The target, an archaeal MoaD/ThiS family protein: MLAKEDLSLRVKVRVFARLRELLKNREIEVEMGDGATVKDLLSILVEKYGEELREYLFLKDGSLKDHFVIYINGVSLNEAGGVHGILRNGDIVAILPPISGG

The starting design, a 91-residue minibinder: NNGELQIQTIEIDEDNLYLAALALTHNLKLNGIITSVKMKREPGRVSLIYESPSGDIIDVVLEERGGKHYAILKSRDRELVRRTASIVEQL

Modelled complex:
Amino acid sequence: MLAKEDLSLRVKVRVFARLRELLKNREIEVEMGDGATVKDLLSILVEKYGEELREYLFLKDGSLKDHFVIYINGVSLNEAGGVHGILRNGDIVAILPPISGG
Amino acid sequence: NNGELQIQTIEIDEDNLYLAALALTHNLKLNGIITSVKMKREPGRVSLIYESPSGDIIDVVLEERGGKHYAILKSRDRELVRRTASIVEQL
Repeated sequence: MLAKEDLSLRVKVRVFARLRELLKNREIEVEMGDGATVKDLLSILVEKYGEELREYLFLKDGSLKDHFVIYINGVSLNEAGGVHGILRNGDIVAILPPISGG
Repeated sequence: NNGELQIQTIEIDEDNLYLAALALTHNLKLNGIITSVKMKREPGRVSLIYESPSGDIIDVVLEERGGKHYAILKSRDRELVRRTASIVEQL
């Protein structure tokens, strides 16, 4: 394991559908500081992937669009404390975009 | 039921069957295709029973076989199979 300056946490972000195209991966690993929230994670993703991701995920007022669902280790975002919920090392964050069917 | 039993098998990209089940269920609800779900998880397999607004049923089994992952759709409602498959294909 690394030195103490690595008191960061690492989370895996699992994505589907259009998000896979935007991230060019089905899964990425994100390193953050201790105490990081889901909101911090989303901000890091937007910073890394730019305006296209921001416009895909968020309304103009900065809130997450209604039809995205986020799970943390299989538990919905609302049950995990919302966007201010604290992430832990090894968490798997799944971002489920709306998918149009038939 | 409306007719002859329809069975369709679709290989899916998602290797976490539980996450695939969550994504499928969420998007079927979002698109108005289902109103309820019953889910059973087993090693290497997730079984889903979905009910549409009209009361029609579609069974979906997500399973791993030989390192590949599949969705097996079964219903007597051809339209329900087609609509469900269109979402499954994006998993």

The site comprised a strand surface of the target (Val69, Tyr71, Ala94, Leu96), its tail from Pro97 to Gly102, and a patch where Phe16 lay near Arg14, Arg20 and Arg26. The binder laid its first helix across the strands, its second against the tail, and an acidic loop beside the arginines.

All structures and effects on binding described here were computed, not measured. Replacements always refer to the binder, and each mutant was compared with the baseline, the best design up to that point.

Glu14Asp, Asn31Ser and Leu91Gln were together predicted to impair binding. Binder Glu14 had paired with the target's arginines, while Asn31 hydrogen-bonded to the tail and the Leu91 backbone to target Arg20. The mutant could not be placed reliably, leaving the cause unresolved.

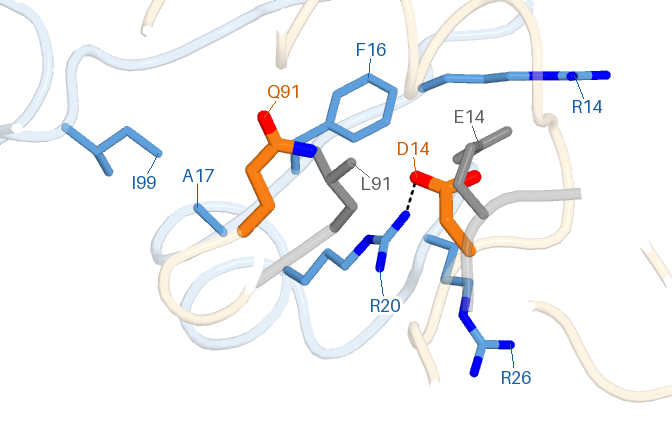
Glu14Asp and Leu91Gln near target Arg14, Phe16, Arg20 and Arg26, with old side chains gray, new ones orange and target residues blue. These views use one predicted model apiece and draw its polar contacts as dashes; the text goes by what most predictions agree on, which may be fewer bonds.

Asn2Lys was predicted to be neutral. Neither side chain made lasting contact with the target, so the added charge probably had no partner.

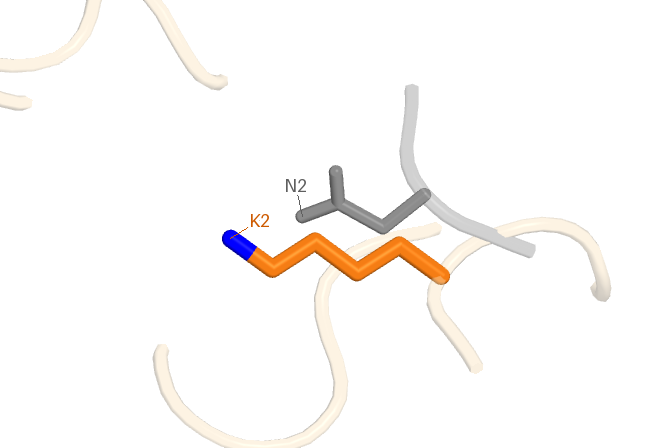
Asn2Lys, with the old binder overlaid on the new pose and no target residue close enough to draw.

With Asp13Asn, Leu30His and Gln90Arg, predicted binding was reduced. Binder Asp13 had bonded through its backbone to target Arg26, Leu30 had rested against target His67 and Pro98, and Gln90 had held the tail. No dependable complex emerged, though a more positive binder might suit this arginine-rich site poorly.

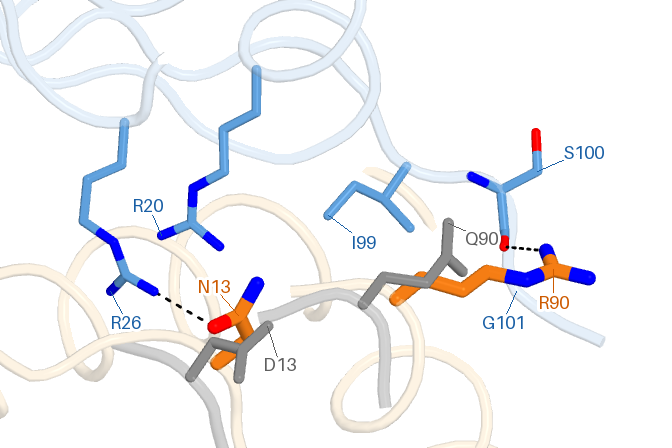
Gln90Arg and Asp13Asn with target Arg20, Arg26 and Ile99 to Gly101.

Asn16Thr left predicted binding unchanged. The threonine hydrogen-bonded to target Arg14, which the asparagine had only brushed. An exposed hydrogen bond may gain little because it replaces bonds to water.

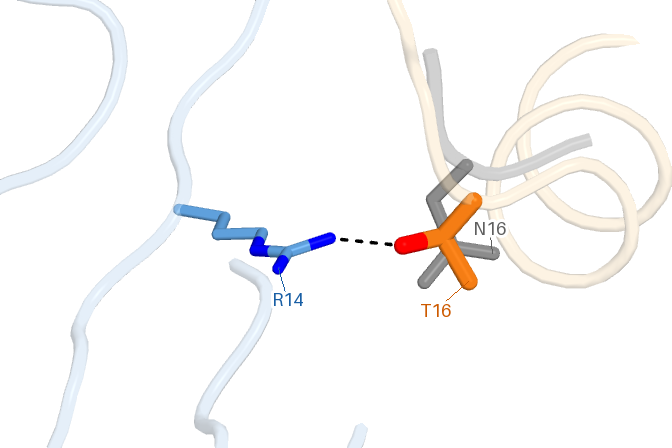
Asn16Thr beside target Arg14.

The pair Ala20Val and Ser86Asn was predicted to be beneficial and entered the baseline. Binder position 20 had no persistent target contact either way, and Asn86 merely grazed the tail where serine had packed against target Gly101. Elsewhere, binder Asn27 and Leu91 gained packing with the tail, but the replacements' own contacts did not explain the gain.

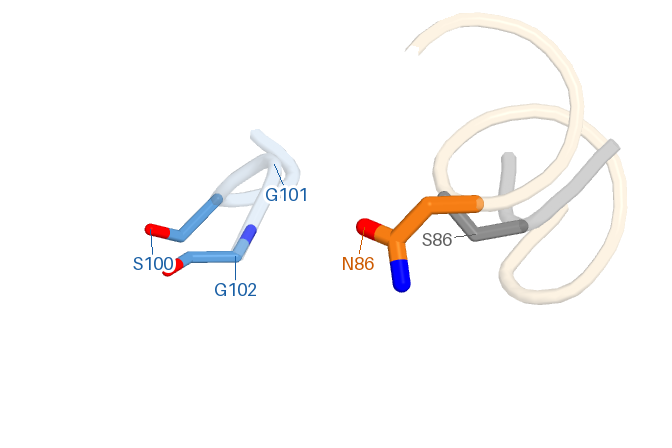
Ser86Asn beside target Ser100, Gly101 and Gly102.

Gln8Leu, Tyr18Phe and Ala23Val were predicted to improve binding, and all were kept. Binder position 8 stayed out of the interface, while Phe18 sat more closely against target Gly74 than tyrosine had. Val23 reached target Phe16 as well as Leu96. Better nonpolar packing was a plausible cause, although no replacement was isolated.

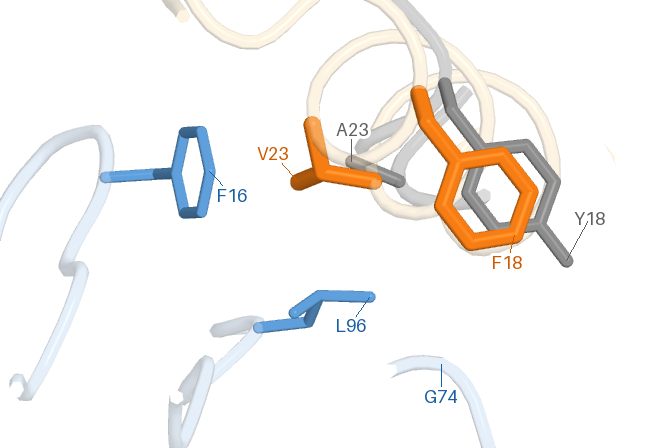
Ala23Val and Tyr18Phe with target Phe16, Gly74 and Leu96.

Val23Phe alone improved predicted binding and joined the baseline. The ring retained valine's contacts with target Phe16 and Leu96 and extended to Ala17 and Ile99. It apparently filled a hydrophobic hollow that valine had only partly occupied.

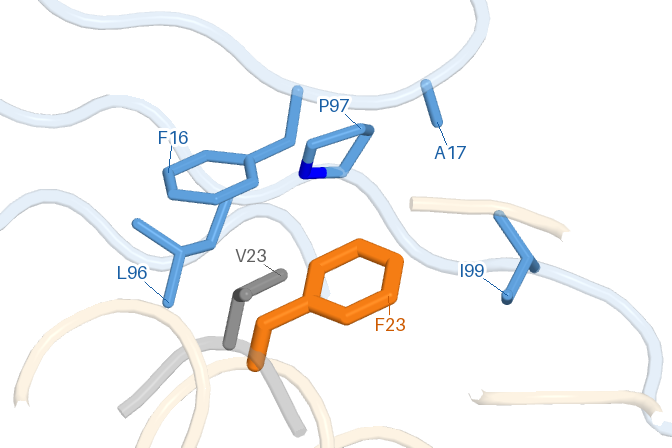
Val23Phe among target Phe16, Ala17, Leu96, Pro97 and Ile99.

Combining Glu14Asp with Phe23Ala was predicted to be deleterious. Binder Asp14 kept the salt bridge to target Arg14, but traded Arg20 for Arg26 and left Phe16. Binder Ala23 touched only target Phe16. Emptying the hollow was the likelier cause, though both positions had changed.

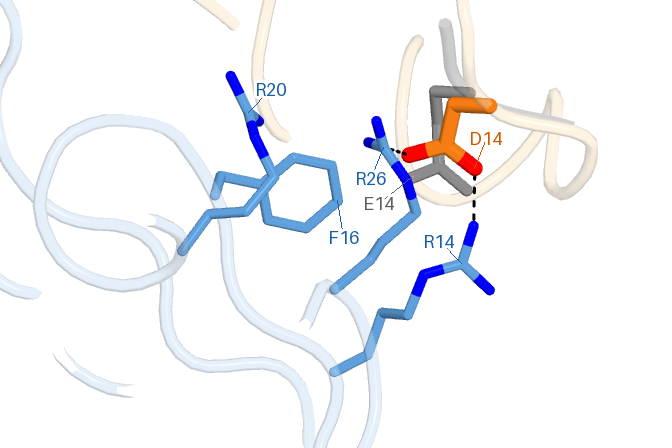
Glu14Asp with target Arg14, Phe16, Arg20 and Arg26.

Predicted binding was unchanged by Ser36Asp, Thr84Val and Glu89Leu, which were not retained. None of these positions engaged the target consistently before or after, which probably explained the tolerance.

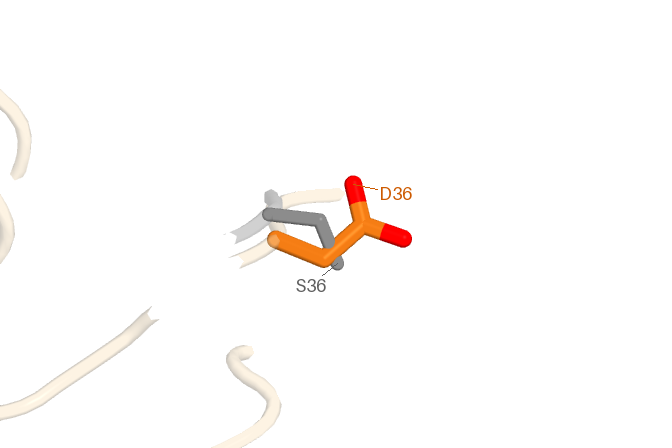
Ser36Asp, with no target residue near enough to show.

Leu19Phe with Phe23Asp was predicted to impair binding severely. Binder Leu19 had nestled against target Arg14, Phe16 and Ala94, next to the hollow holding binder Phe23. The mutant's placement was uncertain, but a carboxylate would be costly to bury there, and the larger ring at 19 may have added crowding.

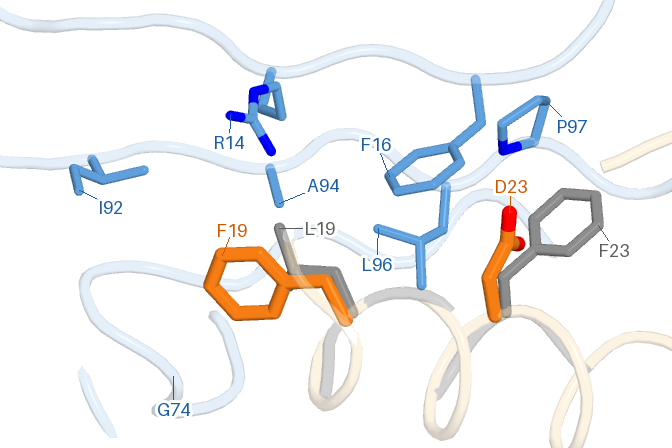
Phe23Asp and Leu19Phe overlaid on the earlier pose, with target Arg14, Phe16, Ala94 and Leu96.

Asn27Gly sharply reduced predicted binding. The asparagine had hydrogen-bonded to the backbone of target Pro97 and Ile99 and lain against Pro98 and Ile99, whereas glycine scarcely reached Ile99. Binder His26 picked up tail contacts, evidently without compensating. Glycine may also have destabilized the helix.

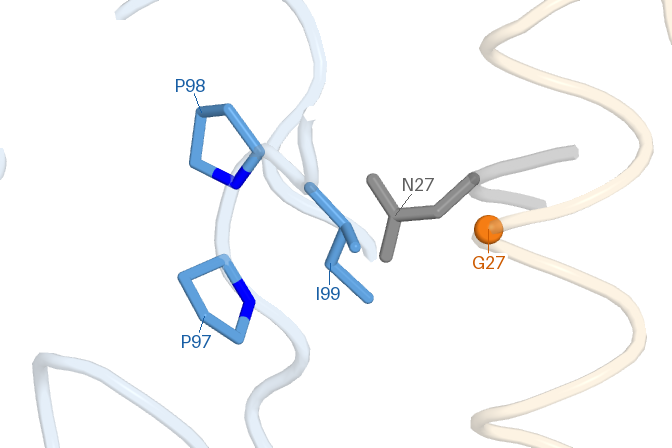
Asn27Gly beside target Pro97, Pro98 and Ile99.

Phe23Trp was predicted to be strongly deleterious. Tryptophan kept contact with target Phe16, Leu96 and Ile99 and added a hydrogen bond to the Pro97 backbone. However, both it and binder Leu91 lost their interactions with target Ala17. The double ring was probably too large to sit in the hollow without disturbing its neighbors.

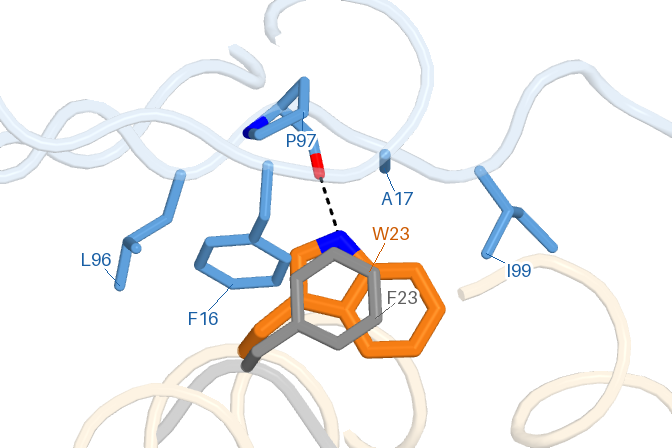
Phe23Trp among target Phe16, Ala17, Leu96, Pro97 and Ile99.

Asp13Val, Phe23His and Leu91Ile were jointly predicted to be neutral, so the baseline stood. Binder Val13 gave up the salt bridge to target Arg26, and Ile91 lost contact with target Phe16 while keeping its backbone bond to Ala17. Binder His23 preserved most of phenylalanine's packing and bonded to the target Pro97 backbone. A single ring seemed to fit, although gains and losses may have cancelled.

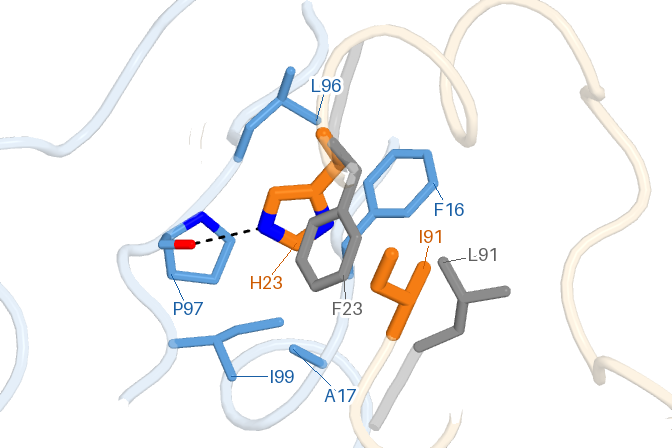
Phe23His and Leu91Ile with target Phe16, Ala17, Leu96, Pro97 and Ile99.

Ile12Ala, Glu14Asp and Glu89Leu together improved predicted binding and were carried forward. Binder Asp14 matched glutamate's contacts with target Arg14, Arg20 and Phe16, while positions 12 and 89 remained off the interface. Binder Asn31 and Asn86 gained interactions with target Gly101, and Leu91 with target Arg20. This suggested a subtle reseating that could not be credited to one replacement.

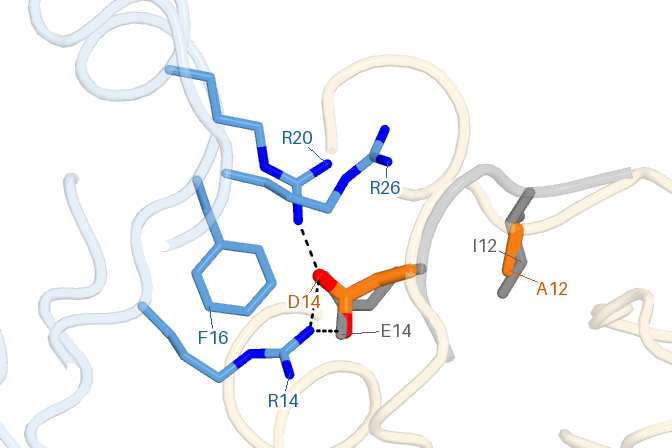
Glu14Asp and Ile12Ala with target Arg14, Phe16, Arg20 and Arg26.

For Asp14Glu with Ile87Val, predicted binding was greatly reduced. Binder Glu14 no longer engaged the target, and the shorter Val87 only skimmed target Ile99 and Gly101, which isoleucine had covered. Glutamate had formed salt bridges in earlier baselines, so its loss of contact probably depended on the surrounding sequence.

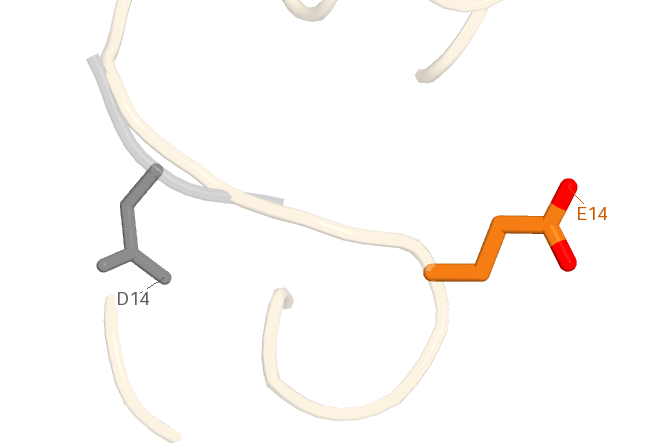
Asp14Glu, with the old binder overlaid on the new pose and no target residue within drawing range.

Leu19Asp and His26Tyr were predicted to impair binding markedly. Binder Asp19 formed a salt bridge with target Arg14 but lost Ala94. Binder Tyr26 reproduced histidine's contacts with target His67 and Val69, while neighboring Asn27 lost part of its grip on the tail. Charge beside the hydrophobic patch, the bulkier ring, or both could have been responsible.

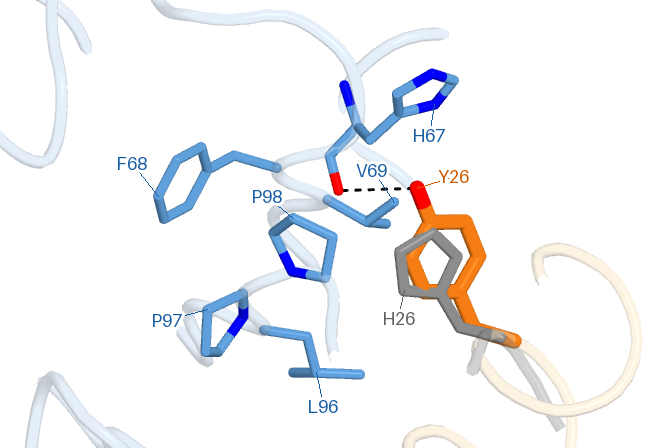
His26Tyr with target His67 to Val69 and Leu96 to Pro98.

Leu30Lys was predicted to be highly deleterious. Lysine still touched target Pro98 but lost His67, against which binder His26 also stopped packing. A branched, nonpolar side chain apparently suited this spot better than a flexible, charged one.

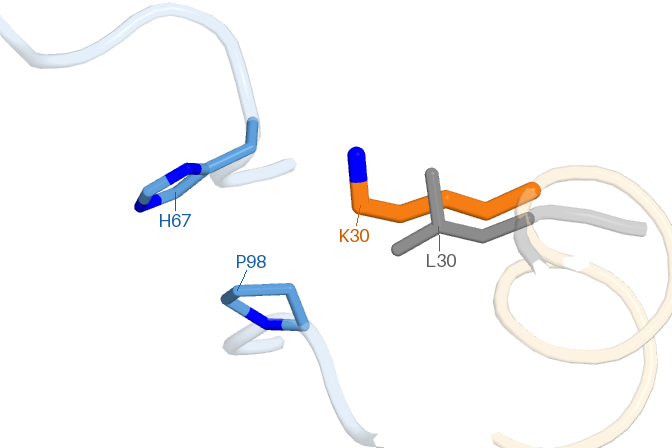
Leu30Lys beside target His67 and Pro98.

The best design overall carried Gln8Leu, Ile12Ala, Glu14Asp, Tyr18Phe, Ala20Val, Ala23Phe, Ser86Asn and Glu89Leu. Its interface was modelled with confidence, and its predicted binding was much improved over the start.

The final sequence: NNGELQILTIEADDDNLFLVALFLTHNLKLNGIITSVKMKREPGRVSLIYESPSGDIIDVVLEERGGKHYAILKSRDRELVRRTANIVLQL

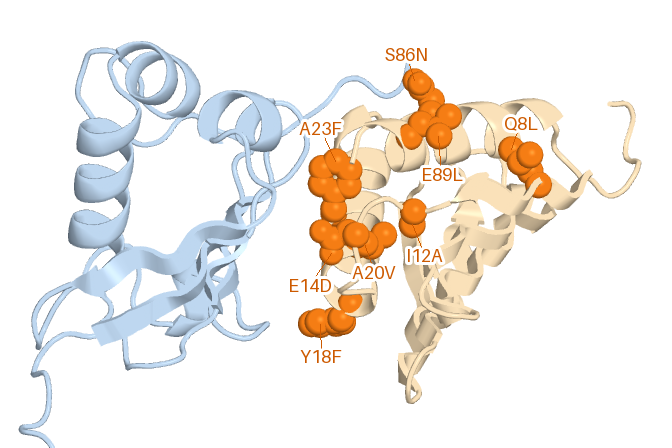
The final complex, with the target pale blue, the binder pale orange and side chains differing from the start as orange spheres.

The predictions favored a hydrophobic center with polar anchors around it. The clearest preferences were for binder Phe23 in the hollow formed by target Phe16, Ala17, Leu96 and Ile99, binder Asn27 bonding to the tail backbone, and binder Leu30 against target His67 and Pro98. Histidine at 23 was tolerated in combination.

Less direct evidence favored binder Leu19 over target Ala94, binder His26 beside target His67 and Val69, and binder Ile87 against target Ile99. An acidic loop at binder positions 13 to 15 faced the arginines, with aspartate at 14 in the best design, and binder Asn31, Asn86 and Gln90 added hydrogen bonds to the tail.

The predictions disfavored tryptophan at 23, glycine at 27, lysine at 30, and combinations that emptied the hollow or put acids at 19 or 23. An extra hydrogen bond or salt bridge was no reliable substitute for close nonpolar packing.